A protein that binds this site on a sigma-70 family RNA polymerase sigma factor has to satisfy two kinds of chemistry at once. The target's helices display leucine, isoleucine and tyrosine side chains that are best shielded from water, yet among them sit arginines and a glutamate, whose charges are costly to bury without a partner.

The target sequence: MENLKETNNLIADYYIQHYDELLAFVCRHSLSQETSEDIVQNVFLRILSIGKMITAITLPSLVYTVARNLIYDYWRHLRYVEEYEHYLAWQGCQSSPASVYSINEIGEILERGIARLSDKHQHIYRMSLYEGLQVSEISQTLNMNYKSVENRLGIARKEVRQYMRRMLVS

The starting design, an 84-residue minibinder: MTKEDFIEVLEQLREVSLRAVDDPRVSSEDDSEALLLVAMWYFVVLSDVMEDILTEEDKEELARIYENIVAQIKERFAEKKRRQ

A model of the two together, with the target as the first chain:
Amino acid sequence: MENLKETNNLIADYYIQHYDELLAFVCRHSLSQETSEDIVQNVFLRILSIGKMITAITLPSLVYTVARNLIYDYWRHLRYVEEYEHYLAWQGCQSSPASVYSINEIGEILERGIARLSDKHQHIYRMSLYEGLQVSEISQTLNMNYKSVENRLGIARKEVRQYMRRMLVS
Amino acid sequence: MTKEDFIEVLEQLREVSLRAVDDPRVSSEDDSEALLLVAMWYFVVLSDVMEDILTEEDKEELARIYENIVAQIKERFAEKKRRQ
């Protein structure tokens, strides 16, 4: 009996038991029912593909962390940020200051800064920043001690700030 | 990045957000909350990065601009729902 098979059964059982709950959560953050269903499906595909040991205790936190990341990725890559270049070209006929910074560039720098964090710090930072979750909510979602979350968030913020300053402030 | 650069980024954010509100695909309160969340994390991150560079007066001015952007997104979405 392989541990991976037991993990996949655990994930499948969680999916069946909690699908509606997760879908409702995702729907609060998505444009449509169809998009939300796609995000929920992609959550479980990603968890199945991780291939690391997952337990009944850690699975719910991982599910919601992945769900929040997919919701954020959906909105971050939504076309309106990409259409900023189109707006700028049209507005560029107005005498605008010589700004070298665009929303798209800043977002890419932020994501690079976040990607430099350890996996644990990255997950906590994304939950705080992108979902606006407080330390207590992150603590409950990840089943982590409140003080541990608080300390990791502080480290993550400092590291992201340092990277962003290097890229944006000379 | 200067205060003026930060203001320009906020103005870009205003324009992109309001265009997104006008998009027919953006119709629910959850959609408007997602747009507000995006605006919030640009403001929060840049404020944190520039904290030591900005005067308190600068921070207050930037906060007012941000608050106006949030108010505009909410009002534009409310108008859209009234027309429907």
């Amino acid at each position: 009996m392989e541990n991976l098979k037991e993990t996949n059964n655990l994930i499948a059982d969680y999916y069946i038991q909690h699908y509606d709950e997760l879908l409702a959560f995702v729907c609060r953050h998505s444009l449509s029912q169809e998009t939300s269903e796609d995000i929920v499906q992609n959550v479980f595909l990603r968890i199945l593909s991780i291939g690391k040991m997952i337990t009944a205790i850690t699975l719910p936190s991982l599910v919601y962390t992945v769900a929040r990341n997919l919701i954020y990725d959906y909105w971050r890559h939504l076309r309106y940020v990409e259409e900023y270049e189109h707006y700028l070209a049209w507005q560029g006929c107005q005498s605008s200051p010589a700004s070298v910074y665009s929303i798209n560039e800043i977002g890419e720098i932020l994501e690079r800064g976040i990607a430099r964090l350890s996996d644990k710090h990255q997950h906590i930072y994304r939950m705080s920043l992108y979902e606006g979750l407080q330390v207590s909510e992150i603590s409950q979602t990840l089943n982590m001690n409140y003080k541990s979350v608080e300390n990791r968030l502080g480290i993550a913020r400092k590291e992201v700030r340092q990277y962003m300053r290097r890229m944006l402030v000379s | 990045m200067t205060k003026e650069d930060f203001i320009e980024v906020l103005e870009q954010l205003r324009e992109v957000s309001l265009r997104a509100v006008d998009d027919p695909r953006v119709s629910s309160e959850d959609d408007s909350e997602a747009l507000l969340l995006v605006a919030m994390w640009y403001f929060v991150v840049l404020s944190d990065v520039m904290e030591d560079i900005l005067t308190e007066e600068d921070k207050e001015e930037l906060a007012r601009i941000y608050e106006n952007i949030v108010a505009q997104i909410k009002e534009r979405f409310a108008e859209k729902k009234r027309r429907q």

Nothing here has been tested at the bench: the structures and all effects on binding are model predictions. Each mutant carries two swaps in the binder and is compared with the incumbent, the best design so far.

The first mutant changes D to F at position 30 and Y to T at position 42, both in helix 2. Predicted affinity decreases sharply. In the incumbent, D30 rests against target R28, while Y42 covers target I103 and I106 and hydrogen-bonds to the I103 backbone. Threonine is probably too short to do the same, but the mutant cannot be placed reliably, and either swap could be responsible.

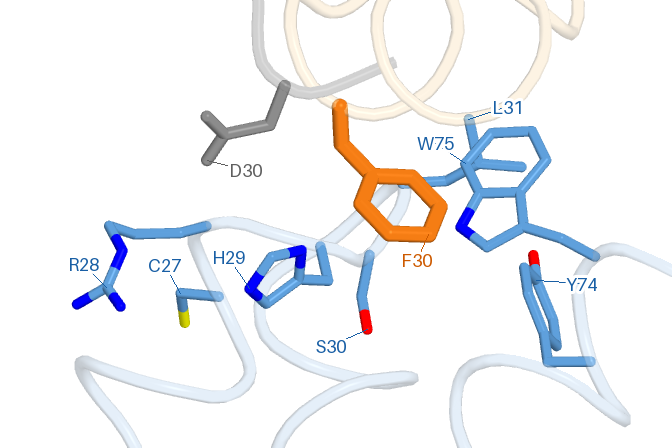
D to F at position 30, overlaid on the earlier pose near target R28, L31 and W75, with the old side chain gray, the new orange and target residues blue. Dashes in these pictures mark polar contacts in a single prediction; a bond that most other predictions lack is treated as absent in the text.

Swapping V to I at position 16 and D to P at position 31 leaves predicted affinity about the same. Residue 16, in helix 1, trades target Y80 and Y84 for R79 and I103, and residue 31 leaves target L31 and W75 for S30. Binder R19 loses its salt bridge to target E83, so gains and losses may cancel.

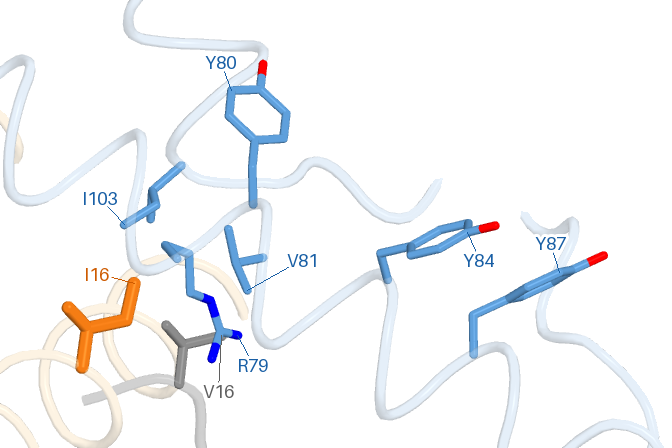
V to I at position 16, with target R79, Y80, Y84 and I103.

E to D at position 15 with L to A at position 35 underperforms in silico. Binder E15 has no lasting partner, and L35 only grazes target W75. Those sparse contacts do not explain the loss, and the mutant has no dependable pose to inspect.

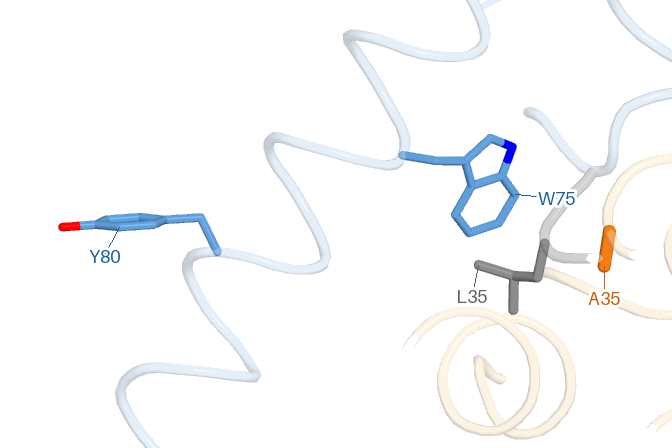
L to A at position 35, with target W75 and Y80.

E to V at position 33 with M to R at position 40 is predicted to improve binding. Residue 33 makes no stable contact in either form. M40 only brushes target L129 and G132, whereas arginine donates a hydrogen bond to the L129 backbone. That bond is a plausible source of the gain, although the binder also shifts and other contacts change. Both swaps carry forward.

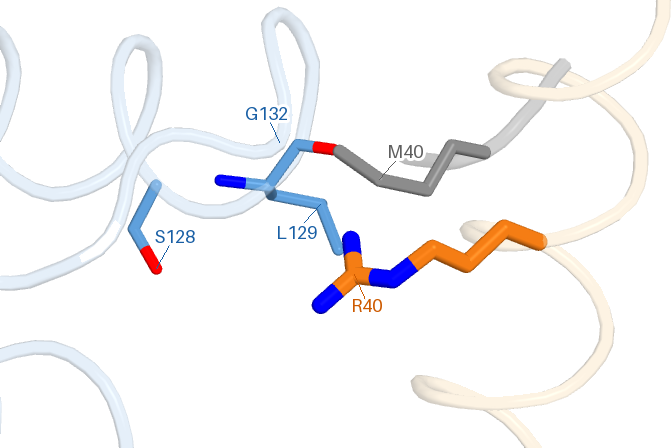
M to R at position 40, with target S128, L129 and G132.

Next come A to E at position 20 and W to R at position 41, and predicted affinity is much higher. Alanine hardly reaches target L88, while the longer glutamate lies against target Y80 in a shifted pose. R41 keeps tryptophan's target partners, L110, L129 and Y130. Arginine may suit this patch because its hydrocarbon stem can pack while its charged tip stays hydrated, but neither swap is tested alone. This mutant becomes the incumbent.

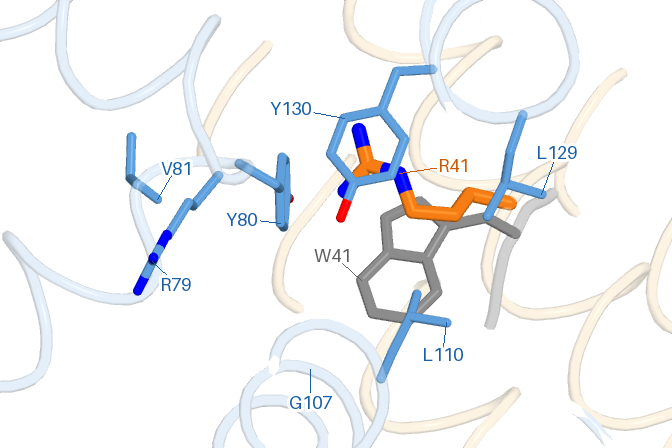
W to R at position 41, with target L110, L129 and Y130.

L to S at position 37 with V to Y at position 38 is strongly disfavored by the calculation. The old residues sit against target E131 and Y80, respectively. Serine instead hydrogen-bonds to target S61 and the Y130 backbone, and tyrosine meets target I57. Helix 1 also picks up target T55 and I57, suggesting that the new bonds come with a less favorable placement.

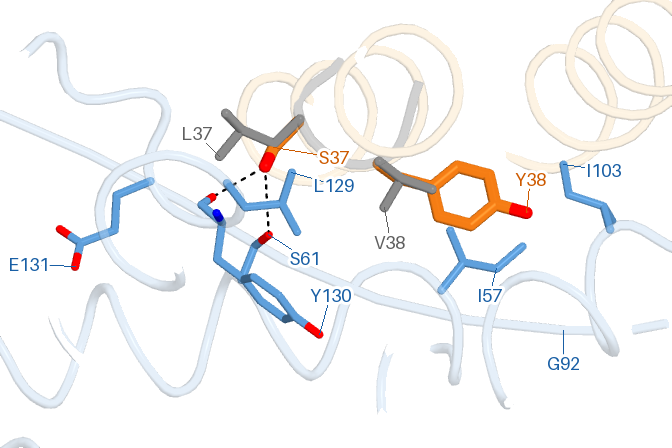
L to S at position 37 and V to Y at position 38, overlaid near target I57, S61, Y130 and E131.

With E to A at position 8 and V to I at position 33, predicted affinity is essentially unchanged. Residue 8 gives up a marginal contact with target S99, and residue 33 still has no steady partner, so little seems to be at stake.

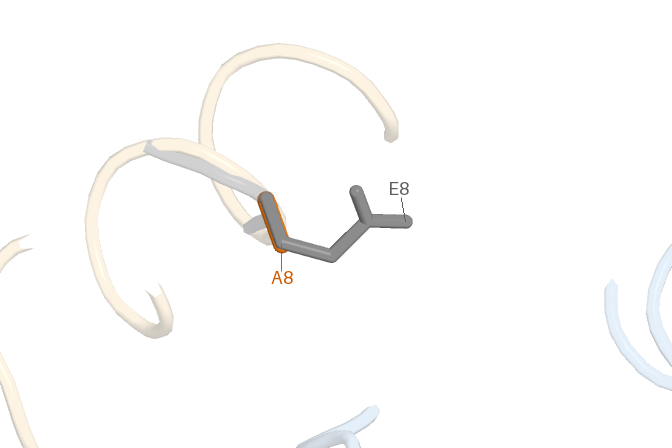
E to A at position 8, with no target residue close enough to draw.

V to T at position 26 with L to F at position 46 is predicted to impair binding severely. Loop residue 26 loses only a faint contact with target R76. Phenylalanine meets target I106 as leucine does, but the binder moves, and its M1, V45 and D48 lose contacts with target L168, M164 and R161, respectively. The larger ring may be wedging that helix away.

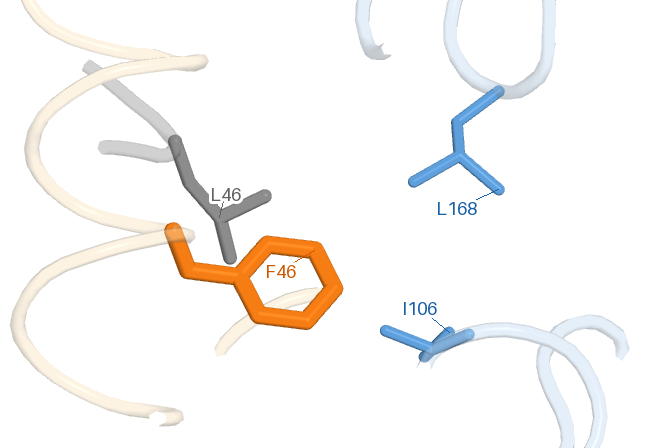
L to F at position 46, with target I106 and L168.

Two loop swaps, D to M at position 23 and V to D at position 26, perform on a par with the incumbent in silico. Neither new side chain holds on to the target. Since position 26 tolerates aspartate, phenylalanine looks the likelier culprit in the previous mutant.

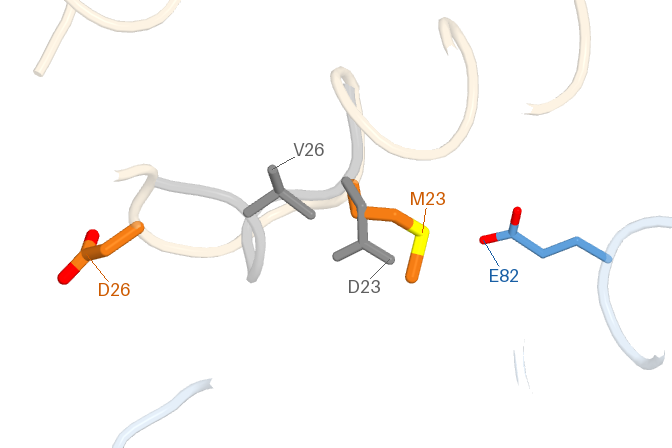
D to M at position 23 and V to D at position 26, overlaid near target E82.

Changing M to V at position 1 and R to L at position 41 gives far lower predicted affinity. In the incumbent, M1 lies against target Y101 and uses its backbone to hydrogen-bond to Y101 and L168, while R41 covers the patch around target L129. Both replacements are shorter and branched and may lack the reach, though no trustworthy pose emerges to confirm this.

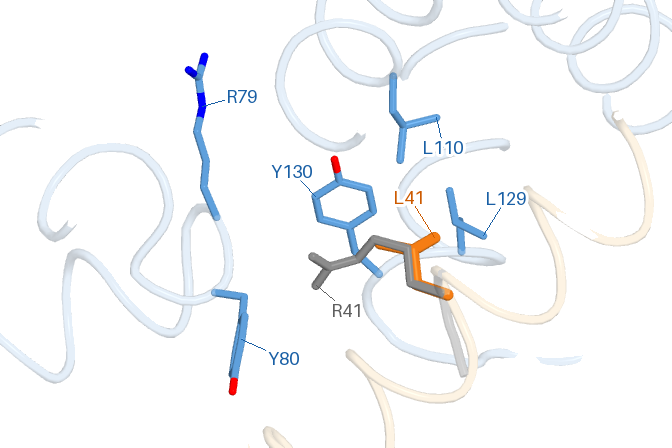
R to L at position 41, overlaid on the earlier pose near target L110, L129 and Y130.

L to V at position 35 with R to I at position 41 underperforms by a wide margin in silico. Valine loses leucine's contact with target Y80, and isoleucine keeps target L129 and Y130 but misses L110. Hydrophobicity alone seems insufficient at position 41, although the loss at 35 may contribute.

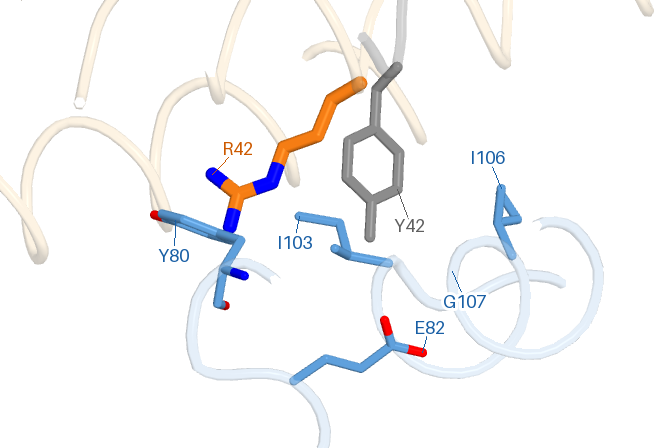

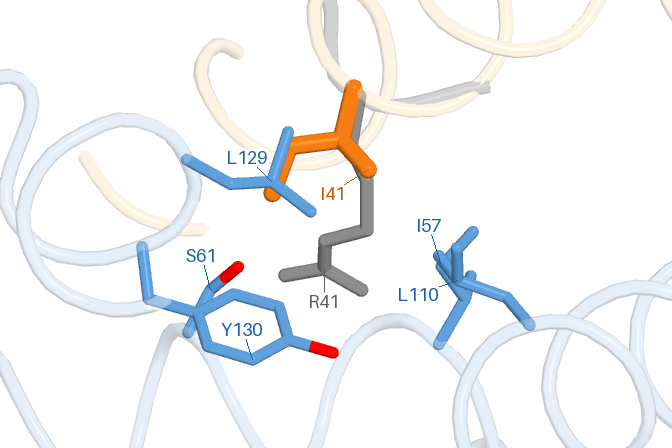The first view shows Y to R at position 42 near target I103, I106 and G107, and the second shows R to I at position 41 near target L110, L129 and Y130.

A separate mutant, made from the same incumbent just before that pair, changes Y to R at position 42 and D to T at position 48. Predicted affinity decreases steeply. The swaps remove a ring that covers target I103, I106 and G107 and an acid that pairs with target R157. Either loss could matter, and the model finds no reliable placement.

M to I at position 1 with L to H at position 37 is disfavored by the calculation. Isoleucine keeps the backbone bond to target L168 but loses the one to Y101. Histidine stays against target E131 and adds a hydrogen bond to the Y130 backbone, while binder I53 slips off target V169. The added bond apparently does not cover the losses.

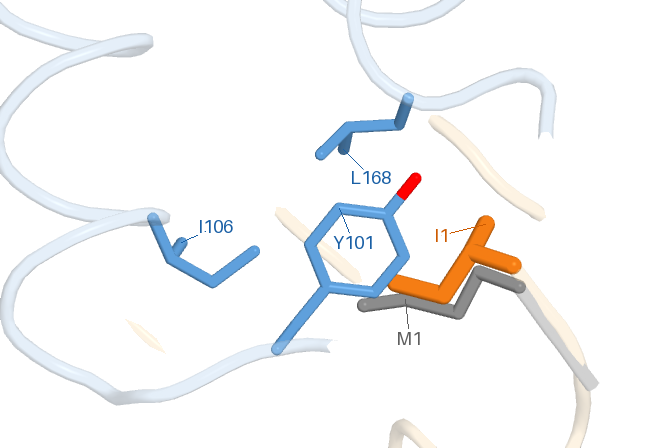
M to I at position 1, overlaid near target Y101, I106 and L168.

After swaps of E to L at position 20 and R to Y at position 25, predicted affinity holds roughly steady. Leucine takes over glutamate's contact with target Y80, hinting that packing matters more than charge there. Residue 25 exchanges a glancing contact with target Y72 for a hydrogen bond from its backbone to target R76, with no evident net benefit.

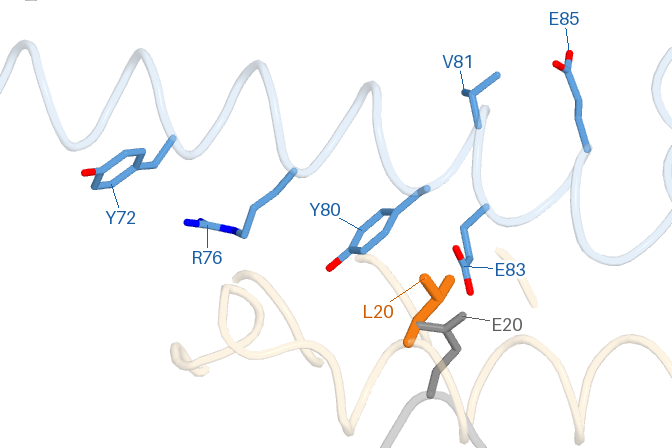
E to L at position 20, with target R76, Y80 and E83.

S to K at position 17 with V to L at position 49 roughly matches the incumbent in silico. Residue 17 remains without a stable partner. Leucine keeps target M164 and R165, adds L168 and V169, and hydrogen-bonds to R165 through its backbone. More contact need not mean higher predicted affinity.

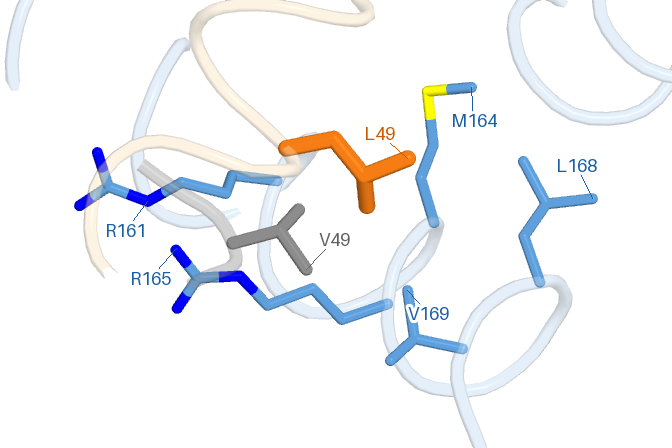
V to L at position 49, with target M164, R165, L168 and V169.

D to Q at position 23 with V to F at position 38 is neither favored nor disfavored by the calculation. Residue 23 stays unengaged, while residue 38 leaves target Y80 and only skims I103. An aromatic ring is thus tolerated here, so the earlier loss with tyrosine may reflect its hydroxyl or the accompanying serine at position 37.

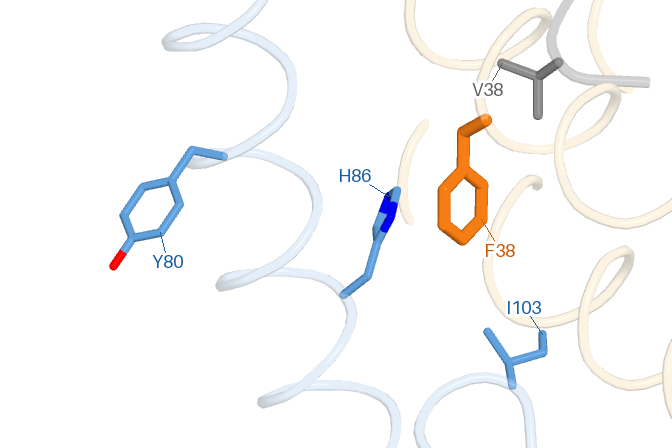
V to F at position 38, with target Y80, H86 and I103.

The best design overall is the fifth mutant, which far outperforms the start in silico. It carries A to E at position 20, E to V at position 33, M to R at position 40 and W to R at position 41.

Its sequence: MTKEDFIEVLEQLREVSLREVDDPRVSSEDDSVALLLVARRYFVVLSDVMEDILTEEDKEELARIYENIVAQIKERFAEKKRRQ

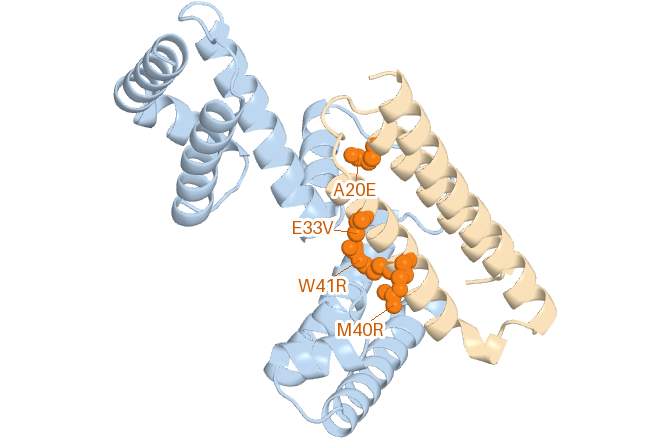
The final complex, with the target pale blue, the binder pale orange and side chains that differ from the start as orange spheres.

Against this target, the predictions favor a binder whose second helix combines fitted packing with long polar side chains. Arginine at 40 reaches the backbone of target S128, and arginine at 41 lies across target L110, L129 and Y130. Tyrosine at 42 and modest aliphatic residues at 45, 46 and 49 cover target I103, I106 and M164, while acids at 48, 51 and 52 pair with target R157, R161 and R165. Methionine at 1 meets target Y101, and either glutamate or leucine at 20 can reach target Y80.

Because the swaps come in pairs, what to avoid is an inference. The calculation appears to disfavor branched replacements at 1 and 41, smaller residues at 35, polar ones at 37, loss of the tyrosine at 42 and phenylalanine at 46.